Interviewer: What is the target?

Designer: It is an archaeal protein annotated as containing the second KH domain of KRR1, a small subunit processome component. Our sequence may be just one domain of it.

Interviewer: And the site?

Designer: It is a mostly helical surface toward the C-terminal end, with some neighbouring loops. The binder is a nanobody.

Interviewer: Here is the target: MRKVIVERMRKIKQATPTIEKKLKVKIVFKKDSINLKGPEPEEFLAEQIVRAVDFGFKINEAMLLTNPDFILEFIDIKDFTPRKNLKDVRARLIGKKGKAKKTIENLTGANIVIKGNSVGVIVGSEHLNYVTQAIESLIHGAKHGNVFAYLEHQNARQKKFDRDDLGLKS

And the starting nanobody, numbered sequentially rather than by an antibody scheme: QVQLVESGGGLVRTGGSLRLSCAASGSTLSDLDVKWYRQAPGLQREWIATIVVGPPNLYASSVEGRFTGSRENEETVYLYLNNLEPEDTAVYYCEVQPGRREPSYWGQGTQVTVSS

Predicted starting complex, target first:
């Protein structure tokens, strides 16, 4: 059994049927927490999904974590800047009409949520380092165009490695 | 396992220039992105540049336009520091991570001191 303290109980309740249908767990609601009851591997996955939904991810985004190639990672913006007011930093990460965040998501396959001083990332493990570099760079004021070119370059390198590993020229 | 050695630091007057080197042994740097960090006394370590395999390099806004990274051979990555100011005084480190599931490797650092 696992206990998880949650802030967004209504969202967790809405997500519960999807989680319980996919995983061998039962979710028991308390005042400010939930209990997860099931096999230990399933309880761990359900905990990660609940933490993601509680942070602000949609249920379909959080359910990616049932695939072992996907990772949930949190980045504390304060670790990368001495600024007290993080409004401008968050604005750089989001961009006009959310375009910067959406571009990073499109180029890396990541799902990104920005909440307070934290950035949540759900991404395939092979792209985590690229996403982390992109976020760190933007926090430190790197030009958006250069960050996007970096990500496009990493995509081209990844496609070449994937082709070579599959032996498609046999 | 990668062993990194930074060099090229020293004492320079405001407005001066230095060239830092990040040299590898046990591997080449030709296929590795090289990150540069600095740490001033009493402050947290700060990312300042990533010298990527393939353009463009990435720079923190505090150094954009003044610092330039270069890959001039397979074992060494350079960071050219221009128009230095006293606030650039720090120990400068390079770092690589050869693979996603591998540890990062750091050099010992090279001191840069900018006098008024």
């Amino acid at each position: 059994m696992r206990k998880v303290i949650v802030e967004r109980m209504r969202k967790i309740k809405q997500a519960t049927p999807t989680i319980e249908k996919k995983l061998k767990v039962k979710i028991v609601f308390k005042k400010d927490s939930i209990n997860l009851k099931g096999p230990e591997p399933e309880e761990f996955l359900a905990e990660q999904i609940v933490r993601a939904v509680d942070f602000g991810f949609k249920i379909n985004e959080a359910m990616l974590l049932t695939n072992p190639d996907f990772i949930l990672e949190f980045i504390d913006i304060k670790d990368f800047t001495p600024r007290k007011n993080l409004k401008d930093v968050r604005a750089r990460l989001i961009g006009k009409k959310g375009k910067a965040k959406k571009t990073i998501e499109n180029l890396t396959g990541a799902n990104i949520v920005i909440k307070g001083n934290s950035v949540g990332v759900i991404v395939g493990s092979e792209h985590l380092n690229y996403v982390t570099q992109a976020i760190e760079s933007l926090i430190h004021g790197a030009k958006h165009g250069n960050v996007f070119a970096y990500l496009e370059h990493q995509n081209a390198r990844q496609k070449k490695f994937d082709r070579d590993d599959l032996g498609l020229k046999s | 396992q990668v062993q990194l050695v930074e060099s090229g630091g020293g004492l320079v007057r405001t407005g001066g220039s230095l060239r830092l080197s990040c040299a590898a042994s046990g591997s080449t740097l030709s296929d590795l992105d090289v990150k540069w960090y600095r740490q001033a006394p009493g402050l947290q370590r700060e990312w300042i540049a990533t010298i990527v395999v393939g353009p463009p390099n990435l720079y923190a806004s505090s150094v954009e336009g003044r610092f330039t990274g270069s890959r001039e051979n397979e074992e060494t990555v350079y960071l050219y520091l221009n128009n230095l100011e006293p606030e650039d005084t720090a120990v400068y480190y390079c770092e690589v991570q050869p693979g996603r599931r591998e540890p990062s490797y750091w050099g010992q650092g090279t001191q840069v001191t900018v006098s008024s």

How are its mutants judged?

Designer: Each is compared with the parent sequence, the best design so far. All structures and outcomes are computed by structure prediction, and none is measured in an assay.

Interviewer: Take glutamate in place of Asp31, in CDR1. The aspartate's backbone hydrogen-bonds to the target's Arg157.

Designer: Computed binding stays about level, so the parent sequence stands. Glutamate forms a salt bridge with Arg157, but that may add little if water competes for both charges.

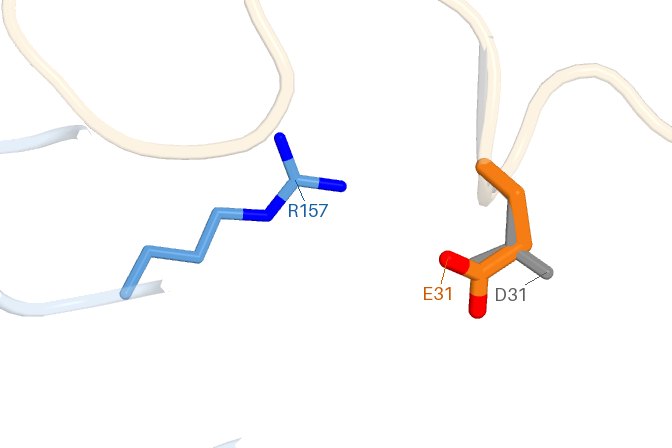
Glutamate in place of Asp31 beside Arg157, with the old side chain gray, the new one orange and the target blue. Each close-up shows one of several predicted models, with close polar atoms joined by dashes; the discussion ignores those that don't recur across predictions.

Interviewer: What about alanine in place of Pro56, in CDR2? The proline rests against the target's Asn146 and Ala149.

Designer: That is a predicted gain, and this mutant becomes the parent sequence. Alanine only grazes those residues and Tyr150, but the nanobody shifts. Its Asp31 forms a salt bridge with the target's Arg157, and its Asp33 hydrogen-bonds to Tyr150. Its Trp47 trades Glu136 and Ser137 for Ala142, while its Thr50 loses a hydrogen bond to Gln133. Removing the rigid ring may let the loop settle differently.

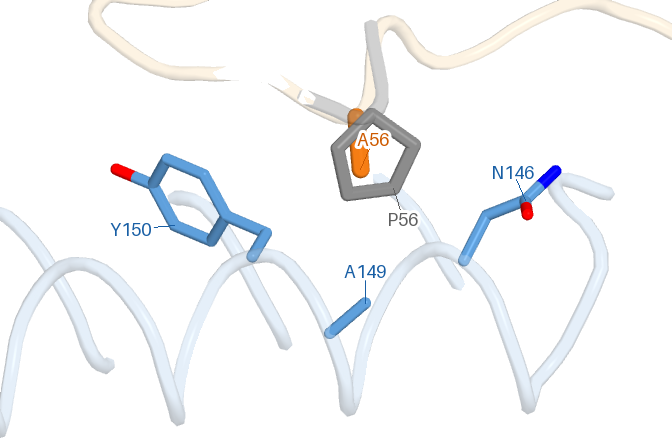
Alanine in place of Pro56, with the target's Asn146, Ala149 and Tyr150.

Interviewer: And glycine in place of Leu58, which lies against the target's Ala142, Asn146 and Val147?

Designer: Computed binding goes down sharply, and no reliable pose emerges. Leucine probably supplies a hydrophobic anchor for CDR2, which glycine, lacking a side chain, cannot provide.

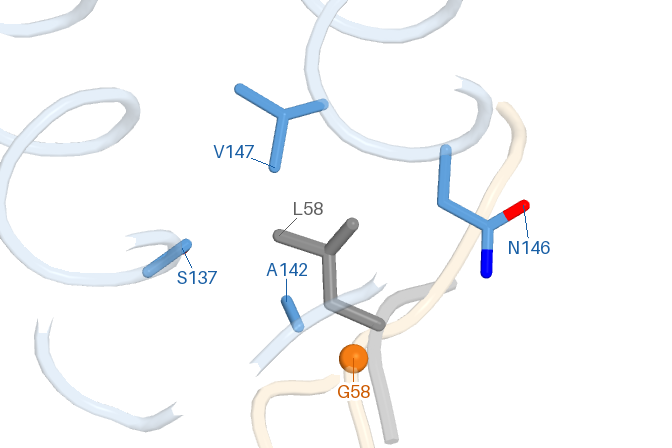
Glycine in place of Leu58, with the target's Ser137, Ala142, Asn146 and Val147.

Interviewer: In CDR3, Arg100 forms a salt bridge with the target's Glu73, hydrogen-bonds to Asn129 and the backbone of Phe74, and touches Leu128 and Thr132. What does alanine in its place do?

Designer: It is predicted to boost binding, and it is carried forward. Alanine sits against the target's Glu126, and the pose moves again. The binder's Asp33 takes over the Arg157 salt bridge from Asp31, which returns to a backbone hydrogen bond. Its Gln44 reaches the target's Asp79 backbone, while the Asp33 bond to Tyr150 and the Trp47 contact with Ala142 disappear. Despite its many contacts, the long arginine may have held the nanobody in a less favorable position.

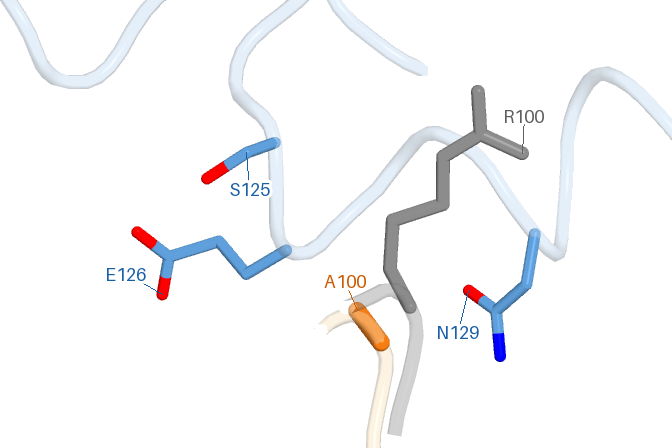
Alanine in place of Arg100, with the target's Ser125, Glu126 and Asn129.

Interviewer: So the binder's Asp33 now pairs with Arg157, and it also hydrogen-bonds to the target's Gln154. How does phenylalanine fare there?

Designer: The predicted loss is large, with no dependable placement of the nanobody. A bulky, nonpolar ring can make neither bond, which is the likely cause.

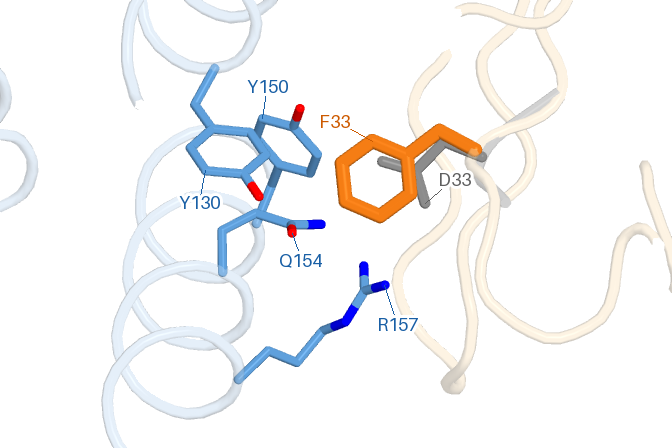
Phenylalanine in place of Asp33, with the target's Tyr130, Tyr150, Gln154 and Arg157.

Interviewer: Consider arginine in place of Gly99, a CDR3 residue with no consistent target contact.

Designer: The substitution is predicted to be harmless, but no improvement, so glycine stays. Arginine finds no lasting partner either, which probably explains it. Nearby, the binder's Arg101 exchanges a hydrogen bond to the target's Ser125 for contact with Ile71.

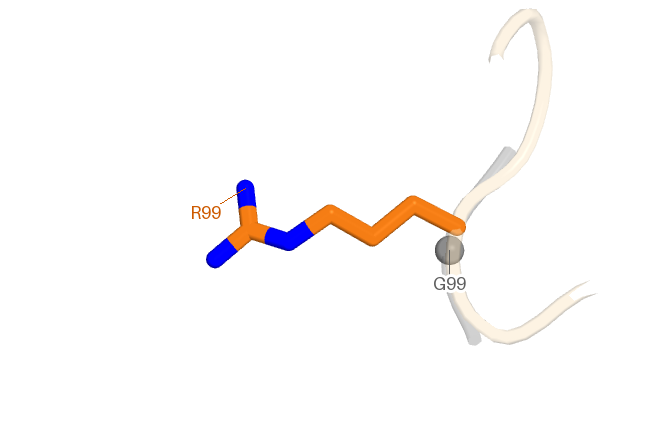
Arginine in place of Gly99, with no target residue close enough to draw.

Interviewer: What about histidine in place of Asp33, the partner of the target's Gln154 and Arg157?

Designer: It is predicted to weaken binding, though less than phenylalanine. Histidine keeps a hydrogen bond to Gln154 and leans on both it and Tyr150, but the salt bridge is gone. Together, the two mutants suggest that polarity helps here, and that a small, negatively charged side chain suits best.

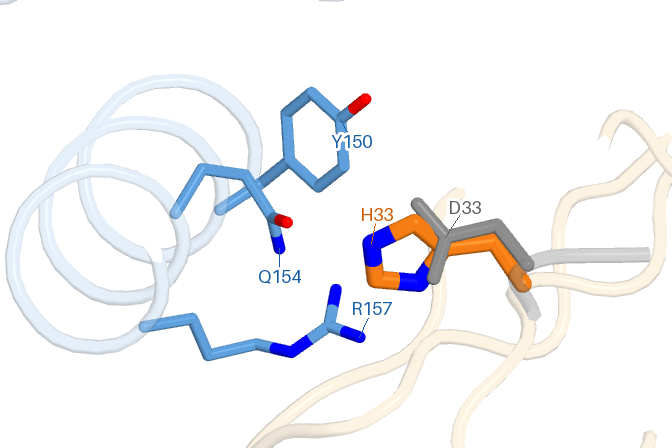
Histidine in place of Asp33, with the target's Tyr150, Gln154 and Arg157.

Interviewer: Gly54, in CDR2, just brushes the target's His153. What happens with lysine in its place?

Designer: Predicted binding hardly moves. Lysine lies against His153, the binder's Pro55 meets the target's Ala149, and its Gln44 bonds to the Lys78 backbone. However, the binder's Val53 loses its backbone hydrogen bond to His153, so the changes may cancel.

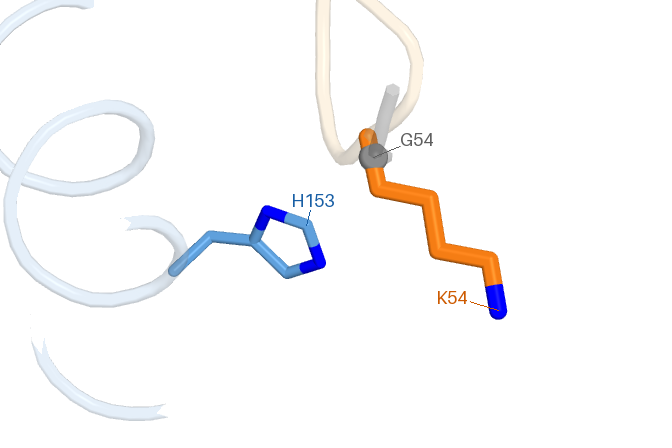
Lysine in place of Gly54, beside the target's His153.

Interviewer: And serine in place of that same lightly touching Gly54?

Designer: There is no clear predicted gain or loss. Serine also contacts His153, and Pro55 again meets Ala149. The binder's Val53 and Asp31 lose their backbone bonds to His153 and Arg157 respectively, so this looks like another even trade.

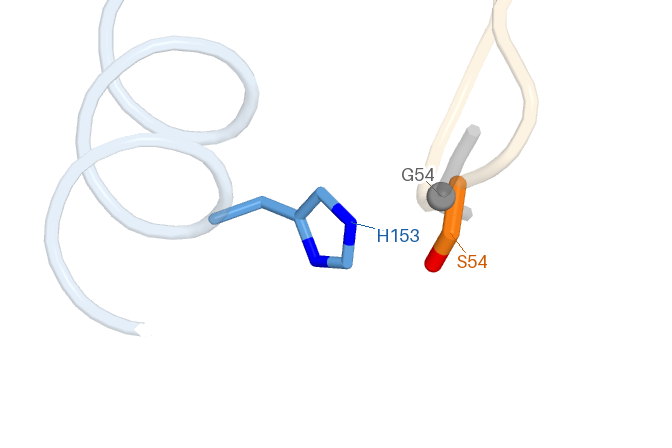
Serine in place of Gly54, beside the target's His153.

Interviewer: What about glutamate in place of Gly54?

Designer: Computed binding is much the same, and glycine remains. The contacts change as with serine, and the binder's Asp33 also loses its salt bridge to Arg157. The contacts don't explain why that costs so little here. Position 54 seems indifferent to charge.

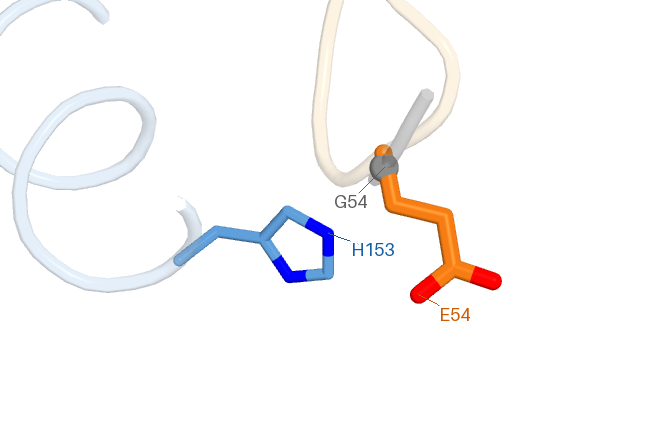
Glutamate in place of Gly54, beside the target's His153.

Interviewer: Take lysine in place of Tyr59, which skims the target's Ala142.

Designer: It is predicted to be neutral and is not kept. Lysine only skims Gly141 and Ala142, so neither side chain appears to contribute much.

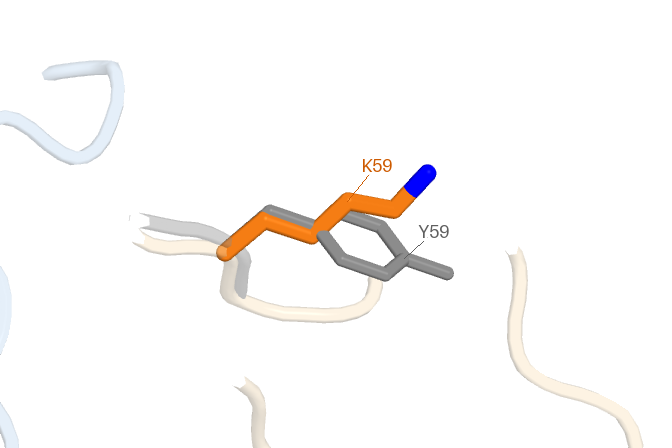
Lysine in place of Tyr59, with no target residue close enough to draw.

Interviewer: Asp31 again has a backbone hydrogen bond to the target's Arg157. What does glutamate in its place do in the current parent sequence?

Designer: Predicted binding is essentially unchanged, so aspartate stays. Glutamate keeps that bond and adds a salt bridge. Since Asp33 already pairs with Arg157, a second acid may have little to offer.

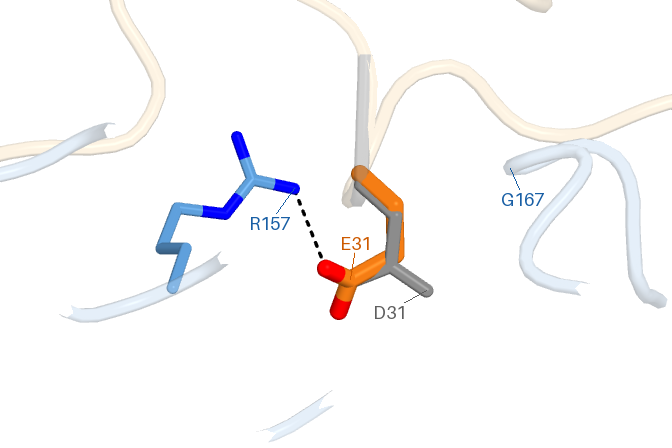
Glutamate in place of Asp31, with the target's Arg157 and Gly167.

Interviewer: Leu58 now nestles among the target's Gln133, Asn146, Val147 and Tyr150. What about proline in its place?

Designer: That is predicted to diminish binding severely, leaving no trustworthy pose. Like glycine, proline lacks leucine's reach into this patch, and it may also distort the backbone.

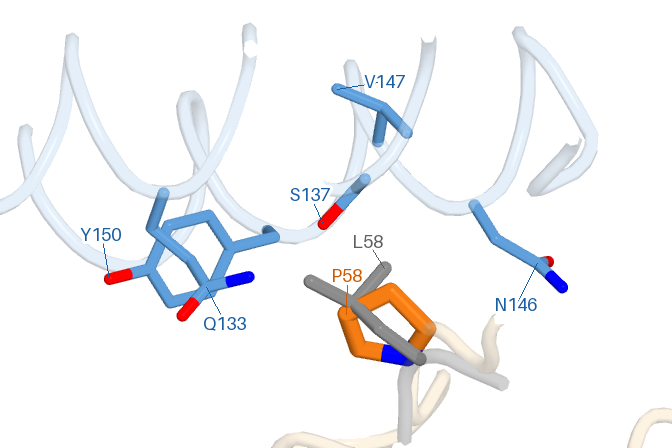
Proline in place of Leu58, with the target's Gln133, Ser137, Asn146, Val147 and Tyr150.

Interviewer: And tyrosine in place of Lys35, which forms a salt bridge with the target's Glu136?

Designer: The substitution is predicted to be very harmful, and the complex cannot be modelled with confidence. Tyrosine removes the positive charge and may also crowd the interface. This one mutant cannot separate those effects.

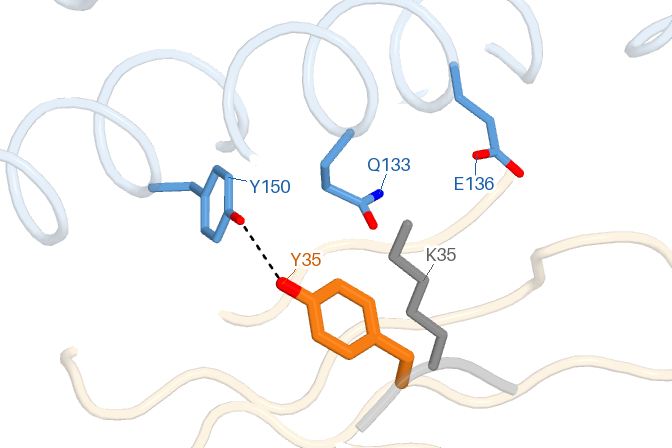
Tyrosine in place of Lys35, with the target's Gln133, Glu136 and Tyr150.

Interviewer: What about glutamate in place of Val53? The valine touches the target's Arg157, and its backbone hydrogen-bonds to His153.

Designer: Computed binding goes up, making this the new parent sequence. Glutamate hydrogen-bonds to His153. The binder's Trp47 gains contact with the target's Gln133, its Ala56 replaces Pro55 against His153, and its Arg101 moves from Ser125 to Ile71. Its Asp31 loses the backbone bond to Arg157. An acid plausibly suits this histidine and arginine neighbourhood better than valine, though the small rearrangements may contribute too.

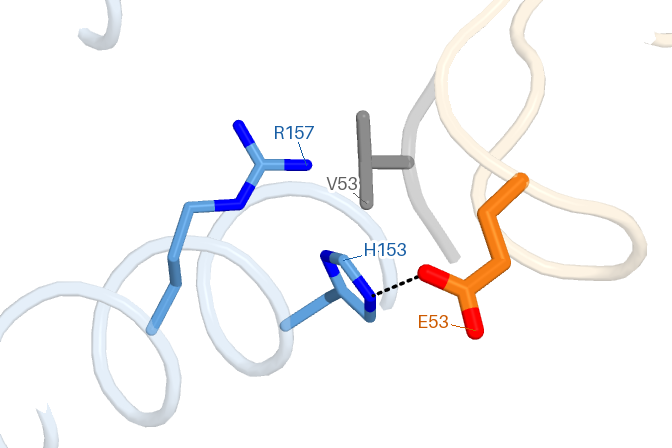
Glutamate in place of Val53, with the target's His153 and Arg157.

Interviewer: Which design comes out best overall?

Designer: The one with alanine in place of Pro56, alanine in place of Arg100 and glutamate in place of Val53. It shows a large predicted gain over the start, with a moderately confident interface. Its sequence is: QVQLVESGGGLVRTGGSLRLSCAASGSTLSDLDVKWYRQAPGLQREWIATIVEGPANLYASSVEGRFTGSRENEETVYLYLNNLEPEDTAVYYCEVQPGAREPSYWGQGTQVTVSS

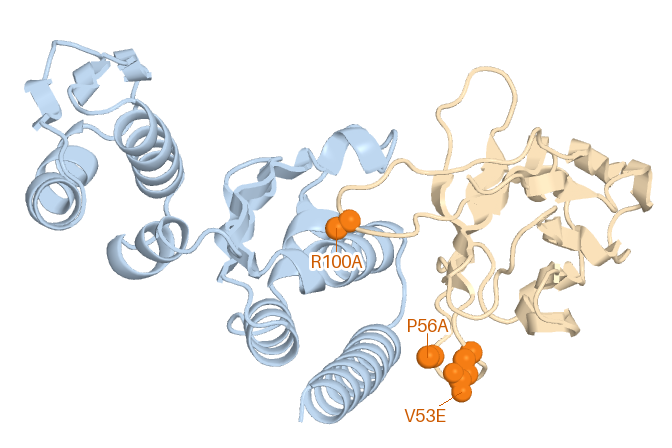
The final complex, with the target pale blue, the binder pale orange and the side chains that differ from the start as orange spheres.

Interviewer: What does this target want from a binder?

Designer: The predictions favor three anchors on the nanobody: leucine at 58 against the target's Val147, Tyr150 and their neighbours, lysine at 35 opposite Glu136, and aspartate at 33 facing Gln154 and Arg157. They also favor glutamate at 53 for His153, and small alanines at 56 and 100. The binder's Trp47, Thr50, Val52 and Ser61 add contacts, but their importance is untested.

The substitutions at 31, 54, 59 and 99 make little predicted difference, even when they add contacts. The ones to avoid are glycine or proline at 58, and aromatic rings in place of the charged residues at 33 and 35.